Designing an antibody Fv against phosphoribosylglycinamide formyltransferase

The target, a bacterial phosphoribosylglycinamide formyltransferase or one domain of it: MTVLVERVRALALALPEATERVSHGTAAWFIGRAPQFASFDDHHHGADHVAVWLAAPPGRQADLVAQDPARFFAPPYVGGRGWLGVRLDADTDWDEVADLMADAWQTVARPAQRRRADPS

The starting Fv: VH: QITLKESGPTLVKPTQTLTLTCSFSGFSLSLDGSNVGWIRQPPGKALEWLALIYGDDNKYHTTSLKTRLTISKDTSKNQVVLTMTNMDPVDTATYYCARIDYGFGGGFSDFFIWGQGTTVTVSS VL: ELVLTQPPSVSAAPGQKVTISCSGSSSLKSADGVSWYQQLPGTAPKLLIYDDDERPSGIPDRFSGSKSGTSATLGITGLQTGDEADYYCGTWDNSLNVDVFGGGTELTVL

In silico complex, binder last:
């Protein structure tokens, strides 16, 4: 388990009701039992990267991939649903990953989950 | 159309192992956080949740019966199997399988669907 | 472990409103959404409400749900004799990773 996964885990588990389980052989993060908002990617299908896959609002994947294809990509399996792949390395902007992670949570959260997370 | 159907013995003797099969259609456990769970109901009594399995092979069991329960799946056959060891007359109940969780991107009416149940009597 | 308590029975006349409570032994704030099930005599349970207050397709709007603090409530208006059934609440206990059901409430329509 890499240092990068520990950083992703810390960001994911700081979100309301976030939980972790192994899904498809890797760490994955859920709101309670469901839905899933993030998945860790440690060289998936022999890829030469470490990444996190994040749910994303409509259009976000296309915009970010166009802006910076070295850092952002459409992940396999869920990329067709608009999920965002974010490559991770020693130069990763973790404030940006935190913001994208929070957006992932908001994108998939059920109405009751959003209400519990918003005390007002 | 999602359907689930329970099958297995209707009568077992005390100490025997019960094996129940849930055969389902209209969804696949290989999709998007799909799951199948088991619930039982003793005659005239409340529902009791037993176990849950996800398509990624994550499994959960009710705490009080964890050592007696095994849940497994055969994704290619659209089947989930529940095994319960050391059966006792108090385990006499109707056993249901159900899809009882939210999927990744699925509609809400596609979840929380129950089979019709199978009645198991444990008697010497 | 979370325990969900329901009144054993409630009754009301046709056309009236009834509520059924579901009280948690601890905070329902940490529980995943509350669901409600109708079980007609001799049948499997059927989902009425999920995620505290959402109705699946095909459930009439005279069935409603709410949650506040440690308690959840099923409301039924315009009672019909066909509503005579057992009603169960359920939720996921995030601390133990288990589903929990309430003890059930028998509704009689008089």
């Amino acid at each position: 388990m890499t240092v990068l996964v520990e950083r992703v885990r810390a960001l994911a588990l700081a979100l309301p009701e976030a939980t972790e389980r192994v899904s498809h052989g890797t760490a994955a993060w859920f709101i309670g039992r469901a839905p899933q908002f993030a998945s860790f990617d440690d060289h998936h299908h022999g890829a030469d990267h470490v990444a996190v896959w994040l749910a994303a609002p409509p259009g976000r994947q296309a915009d970010l991939v166009a802006q910076d294809p070295a850092r952002f990509f459409a992940p396999p399996y869920v990329g067709g649903r608009g999920w965002l792949g974010v490559r991770l390395d020693a130069d990763t902007d973790w404030d940006e990953v935190a913001d994208l992670m929070a957006d992932a949570w908001q994108t998939v959260a059920r109405p009751a989950q959003r209400r519990r997370a918003d005390p007002s | 159309q999602i359907t689930l159907k329970e099958s297995g013995p209707t009568l077992v003797k005390p100490t025997q192992t019960l094996t129940l099969t849930c055969s389902f259609s209209g969804f696949s456990l290989s999709l998007d956080g799909s799951n199948v769970g088991w619930i039982r109901q003793p005659p005239g009594k409340a529902l009791e949740w037993l176990a849950l399995i996800y398509g990624d092979d994550n499994k959960y069991h009710t705490t009080s019966l964890k050592t007696r329960l095994t849940i497994s799946k055969d994704t290619s056959k659209n089947q989930v199997v529940l095994t319960m060891t050391n059966m006792d007359p108090v385990d006499t109940a109707t056993y249901y399988c159900a899809r009882i969780d939210y999927g990744f991107g699925g509609g809400f009416s596609d979840f929380f669907i129950w089979g019709q149940g199978t009645t198991v009597t444990v008697s010497s | 472990e979370l325990v969900l308590t329901q009144p054993p029975s409630v009754s009301a006349a046709p056309g009236q409103k009834v509520t059924i409570s579901c009280s948690g032994s601890s905070s329902l704030k940490s529980a995943d959404g509350v669901s409600w099930y109708q079980q007609l005599p001799g049948t499997a349970p059927k989902l009425l409400i999920y995620d505290d207050d959402e109705r699946p397709s095909g459930i009439p709007d005279r069935f409603s749900g709410s949650k506040s603090g440690t308690s959840a409530t099923l409301g039924i208006t315009g009672l019909q004799t066909g509503d005579e059934a057992d009603y169960y609440c359920g939720t996921w206990d995030n601390s133990l990773n288990v589903d929990v059901f309430g003890g059930g409430t028998e509704l009689t329509v008089l």

The site is rich in arginine, including Arg21, Arg33, Arg81, Arg110, Arg115 and Arg116. It also offers polar Ser23 and His24 and nonpolar Phe30, Val78 and Trp83. Binder residues are marked VH or VL and numbered sequentially along each chain, without an antibody numbering scheme; unmarked residues are the target's.

All structures and outcomes here are computed, and none is an experimental result. Each candidate makes one mutation in the incumbent, the best design so far, and is compared with it.

1. VH Tyr54, in CDR-H2, rests against Arg33. What happens on mutating tyrosine 54 to valine? Prediction: The candidate underperforms in silico. It cannot be placed reliably on the target, so its contacts are unknown. Valine is probably too short to replace the broad face that a ring offers an arginine.

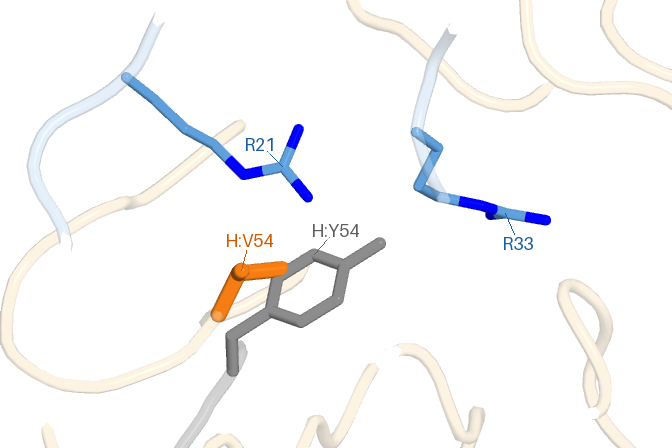
VH tyrosine 54 to valine, with the old side chain gray, the new one orange, and target Arg21 and Arg33 blue. Dashes in these pictures mark polar contacts in a single prediction; the text counts only contacts that most of the models share.

2. VH Asp56, in the same loop, hydrogen-bonds to Ser23 and lies against both Ser23 and His24. How does aspartate 56 to threonine fare? Prediction: It is predicted to bind worse. No dependable pose emerges. Threonine can form hydrogen bonds, but may lack the reach or charge that suits this spot.

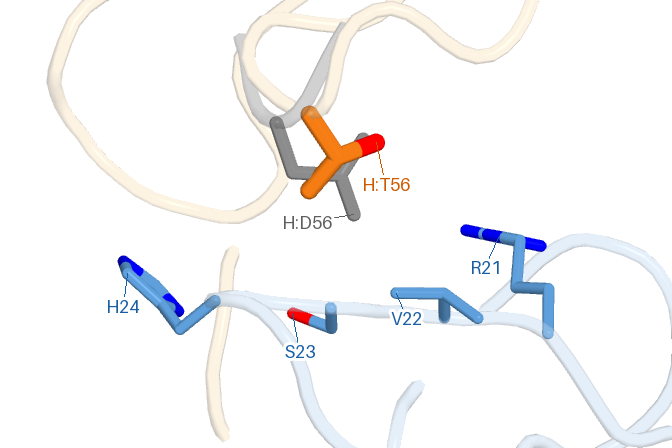
VH aspartate 56 to threonine, beside target Arg21, Val22, Ser23 and His24.

3. In CDR-H3, VH Phe104 touches Val78 and Trp83. What follows from phenylalanine 104 to methionine? Prediction: The two designs score about level, and the incumbent stays. Methionine leans on Arg81 instead, so one contact may roughly compensate for those lost.

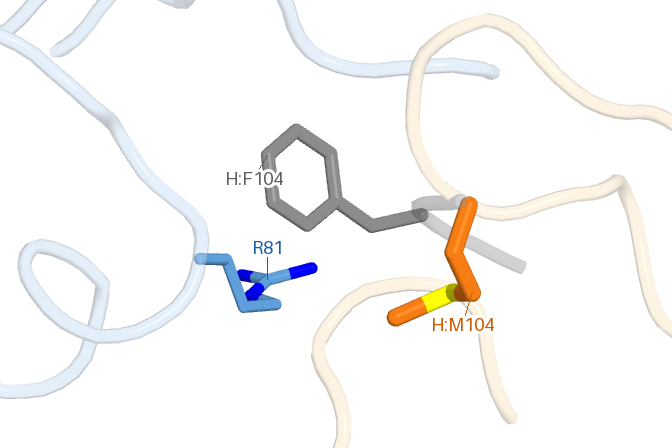
VH phenylalanine 104 to methionine near target Arg81, with the old binder laid onto the new pose.

4. VH Asp101, also in CDR-H3, forms a salt bridge with Arg33. What does aspartate 101 to tyrosine do? Prediction: The candidate comes out behind in the prediction. Its placement is uncertain, but a neutral ring cannot supply the charge pairing, which is the likely cost.

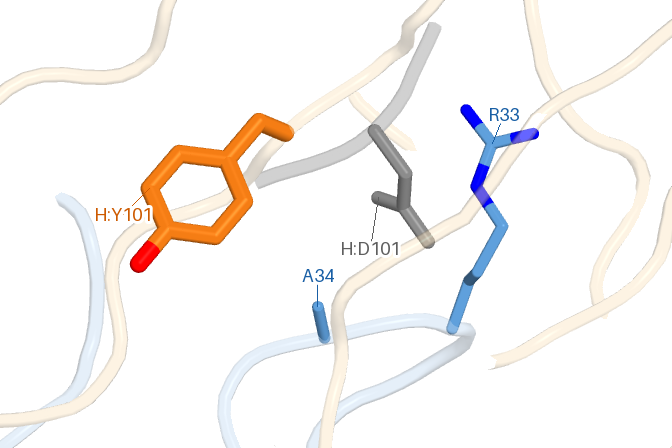
VH aspartate 101 to tyrosine, laid onto the earlier design's pose beside target Arg33 and Ala34.

5. VL Leu28, in CDR-L1, makes no consistent contact with the target. What comes of leucine 28 to phenylalanine? Prediction: This candidate is predicted to bind better and becomes the incumbent. Phenylalanine has no lasting target contact either, so the contacts do not explain the gain.

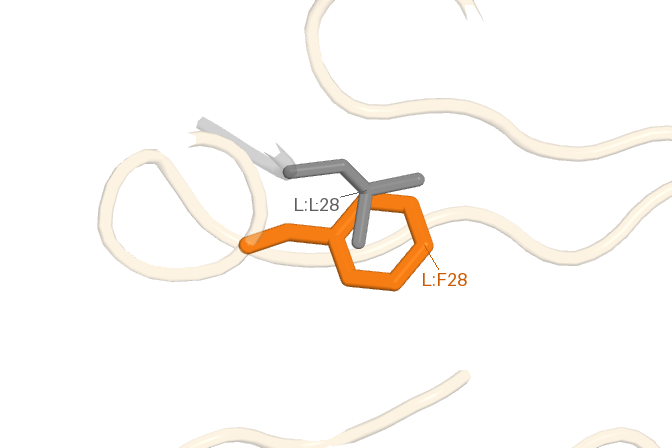
VL leucine 28 to phenylalanine, with no target residue close enough to draw.

6. In this incumbent, VH Phe104 lies against Val78, Arg81 and Trp83. How does phenylalanine 104 to tyrosine compare? Prediction: It outperforms the incumbent in silico and is carried forward. The ring now meets Phe30, and the residue's backbone hydrogen-bonds to that of Gln36. VH Tyr54 also regains packing against Arg33 that the previous incumbent lacks. The hydroxyl, absent from phenylalanine and methionine, may favor this different seating of the loop.

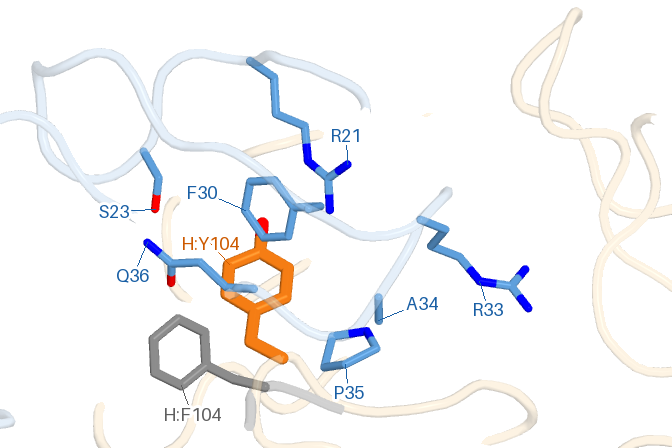
VH phenylalanine 104 to tyrosine, among target residues including Phe30, Arg33, Pro35 and Gln36.

7. VH Asp56 still engages Ser23 and His24. What is the effect of aspartate 56 to asparagine? Prediction: The candidate is predicted to bind far more weakly. The model settles on no reliable pose. Asparagine nearly matches aspartate in shape but, like threonine, is neutral, which suggests that the carboxylate itself matters.

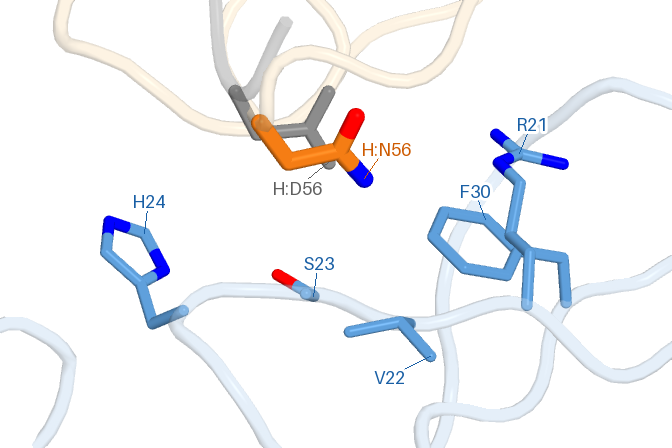
VH aspartate 56 to asparagine, with target Arg21, Val22, Ser23, His24 and Phe30.

8. VH Asn58, in CDR-H2, touches Arg21 and hydrogen-bonds to the backbone of Val22. Where does asparagine 58 to methionine lead? Prediction: The result is inferior by the score. Methionine keeps the Arg21 contact but loses the hydrogen bond, so the polar amide seems to be the useful feature.

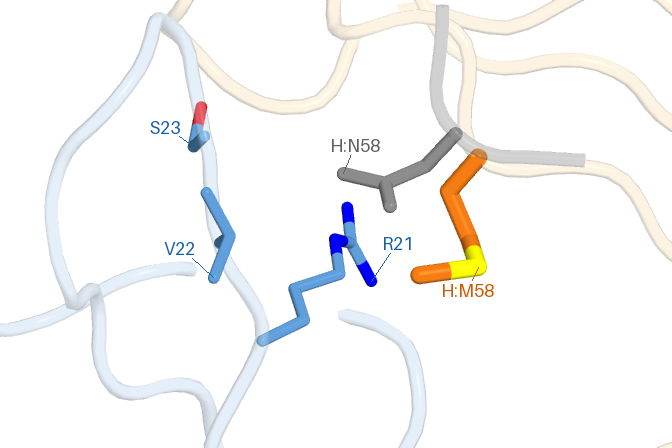
VH asparagine 58 to methionine, alongside target Arg21, Val22 and Ser23.

9. VL Ala31, in CDR-L1, only grazes Arg116. What about alanine 31 to threonine? Prediction: This candidate is predicted to bind far worse. It has no trustworthy pose, and so faint an original contact does not explain the drop. A branched side chain might disturb the loop.

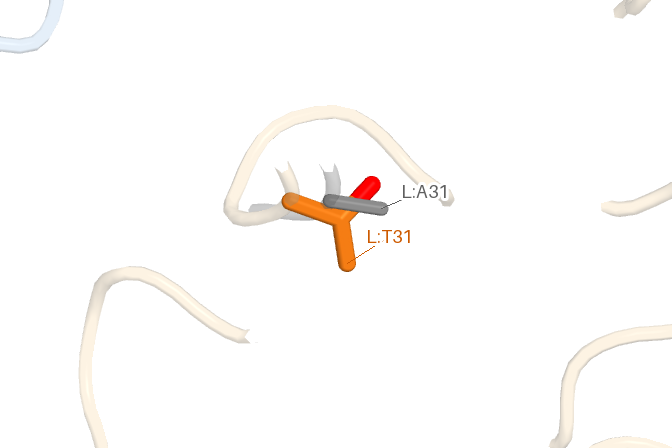
VL alanine 31 to threonine, with no target residue near enough to appear.

10. Its neighbor VL Asp32 forms salt bridges with Arg110 and Arg116, although it sits near the like-charged Glu17. How does aspartate 32 to glutamate turn out? Prediction: It comes out far behind in the prediction. Both salt bridges give way to a hydrogen bond with the Arg33 backbone. Hydrogen bonds from VH Tyr60 to Arg21 and from VL Asp51 to the Ala112 backbone also disappear. With the charge unchanged, the extra length is the likely cause.

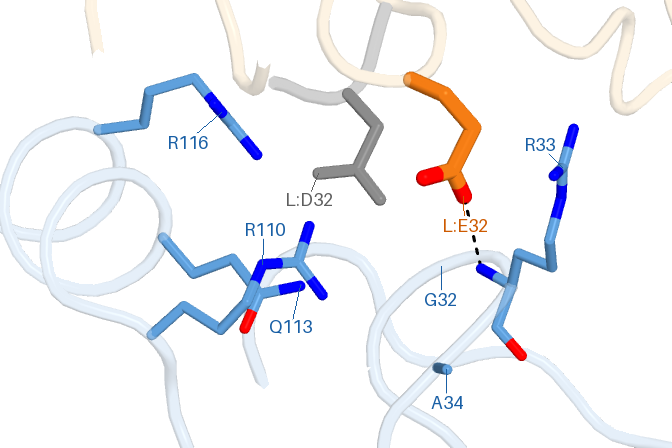
VL aspartate 32 to glutamate, with target residues including Arg33, Arg110 and Arg116.

11. VH Gly105, in CDR-H3, just brushes Pro35. What happens with glycine 105 to tyrosine? Prediction: The candidate is predicted to bind far more tightly and takes over as incumbent. The ring settles against Val78, Arg81 and Trp83, and the backbone of VH Leu31 gains a hydrogen bond to Arg81. The benefit probably comes from covering the patch that VH residue 104 leaves in candidate 6.

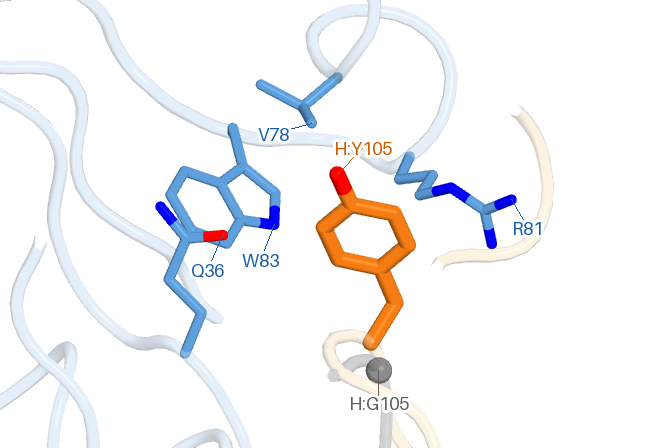
VH glycine 105 to tyrosine, with target Gln36, Val78, Arg81 and Trp83.

12. VH Asp56 retains its contacts with Ser23 and His24. What does aspartate 56 to tyrosine bring? Prediction: It underperforms by a wide margin in silico. No pose can be trusted. Like the other replacements here, tyrosine removes the carboxylate, and its bulk may add crowding.

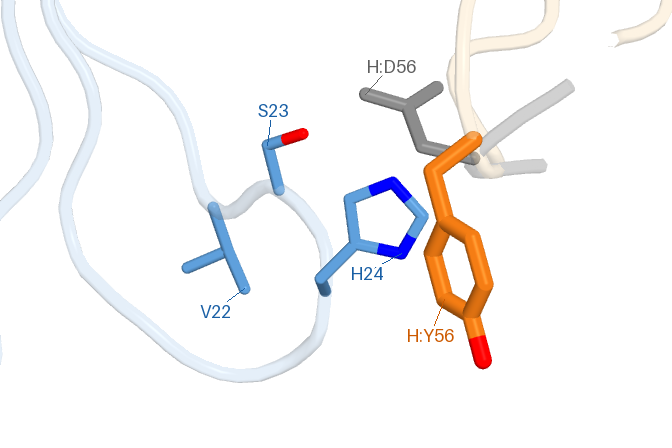
VH aspartate 56 to tyrosine, laid onto the earlier design's pose near target Val22, Ser23 and His24.

13. VH Tyr105 covers Val78, Arg81 and Trp83. How does tyrosine 105 to glutamate fare? Prediction: By the score, it is far inferior. Glutamate touches only Arg81, which loses its hydrogen bond with VH Leu31 and its salt bridge with VH Asp32. VH Tyr60 also stops packing against Arg33. Despite its arginine, this patch appears to prefer a broad ring, which neither glycine nor glutamate provides.

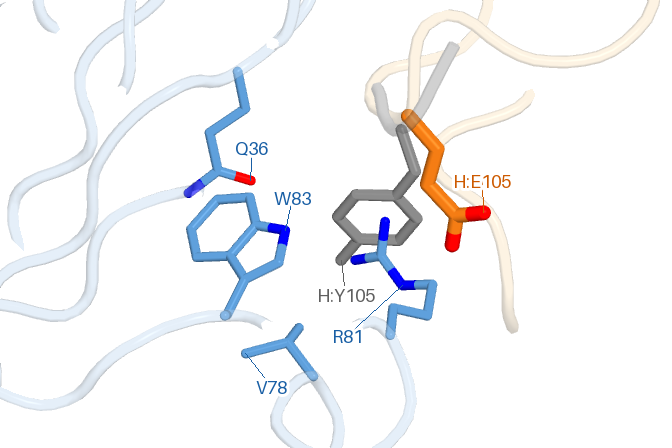
VH tyrosine 105 to glutamate, with target Gln36, Val78, Arg81 and Trp83.

14. VH Asp32, in CDR-H1, forms a salt bridge with Arg81. What results from aspartate 32 to serine? Prediction: The candidate is predicted to bind more weakly, and the incumbent stands. Serine scarcely reaches Arg81, so the missing charge pair is the probable reason.

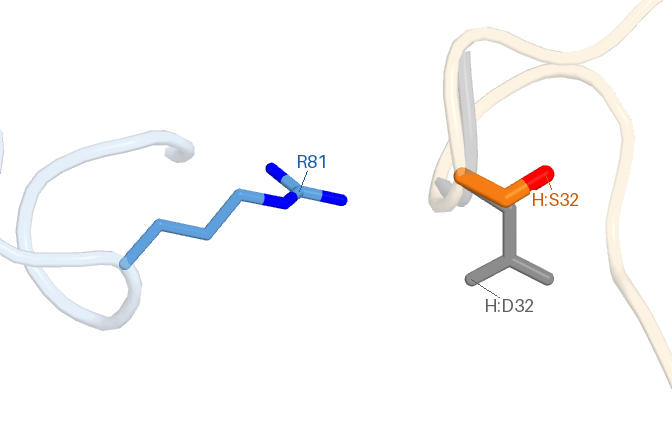
VH aspartate 32 to serine, beside target Arg81.

The best design overall is candidate 11, predicted to bind far better than the start and modelled with a confident interface. It combines VL leucine 28 to phenylalanine, VH phenylalanine 104 to tyrosine and VH glycine 105 to tyrosine.

Its sequence: VH: QITLKESGPTLVKPTQTLTLTCSFSGFSLSLDGSNVGWIRQPPGKALEWLALIYGDDNKYHTTSLKTRLTISKDTSKNQVVLTMTNMDPVDTATYYCARIDYGYYGGFSDFFIWGQGTTVTVSS VL: ELVLTQPPSVSAAPGQKVTISCSGSSSFKSADGVSWYQQLPGTAPKLLIYDDDERPSGIPDRFSGSKSGTSATLGITGLQTGDEADYYCGTWDNSLNVDVFGGGTELTVL

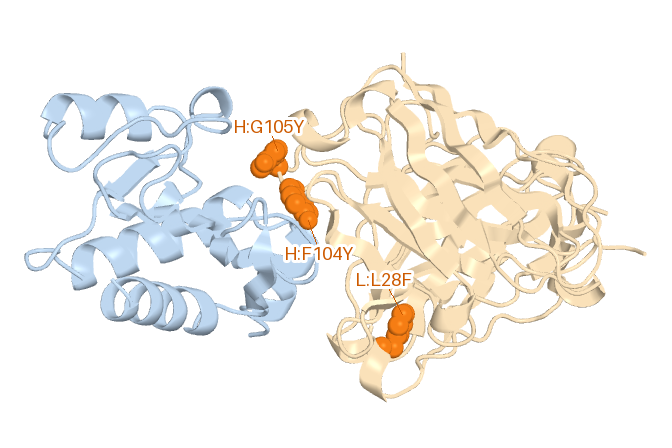
The whole final complex, with the target pale blue, the binder pale orange and the side chains that differ from the start as orange spheres.

Against this target, the predictions favor adjacent tyrosines in CDR-H3: VH Tyr104 against Phe30, and VH Tyr105 across Val78, Arg81 and Trp83. They also prefer a ring at VH 54 beside Arg33, an amide at VH 58 for the Val22 backbone and, for unclear reasons, phenylalanine at VL 28.

Around these they favor aspartates: VH Asp32 with Arg81, VH Asp101 with Arg33, VL Asp32 with Arg110 and Arg116, and VH Asp56 at Ser23 and His24. Other modelled contacts, untested by mutation, include VL Trp92 and VL Asp99 with Arg33, VH Tyr102 and VL Asp51 with Arg110, and VL Asp53 with Arg115.

The predictions disfavor neutral replacements for those VH aspartates, especially at VH 56, as well as slightly larger side chains at VL 31 and VL 32 and glutamate at VH 105. Even on a site so rich in arginine, negative charge appears to help only where its position and reach fit.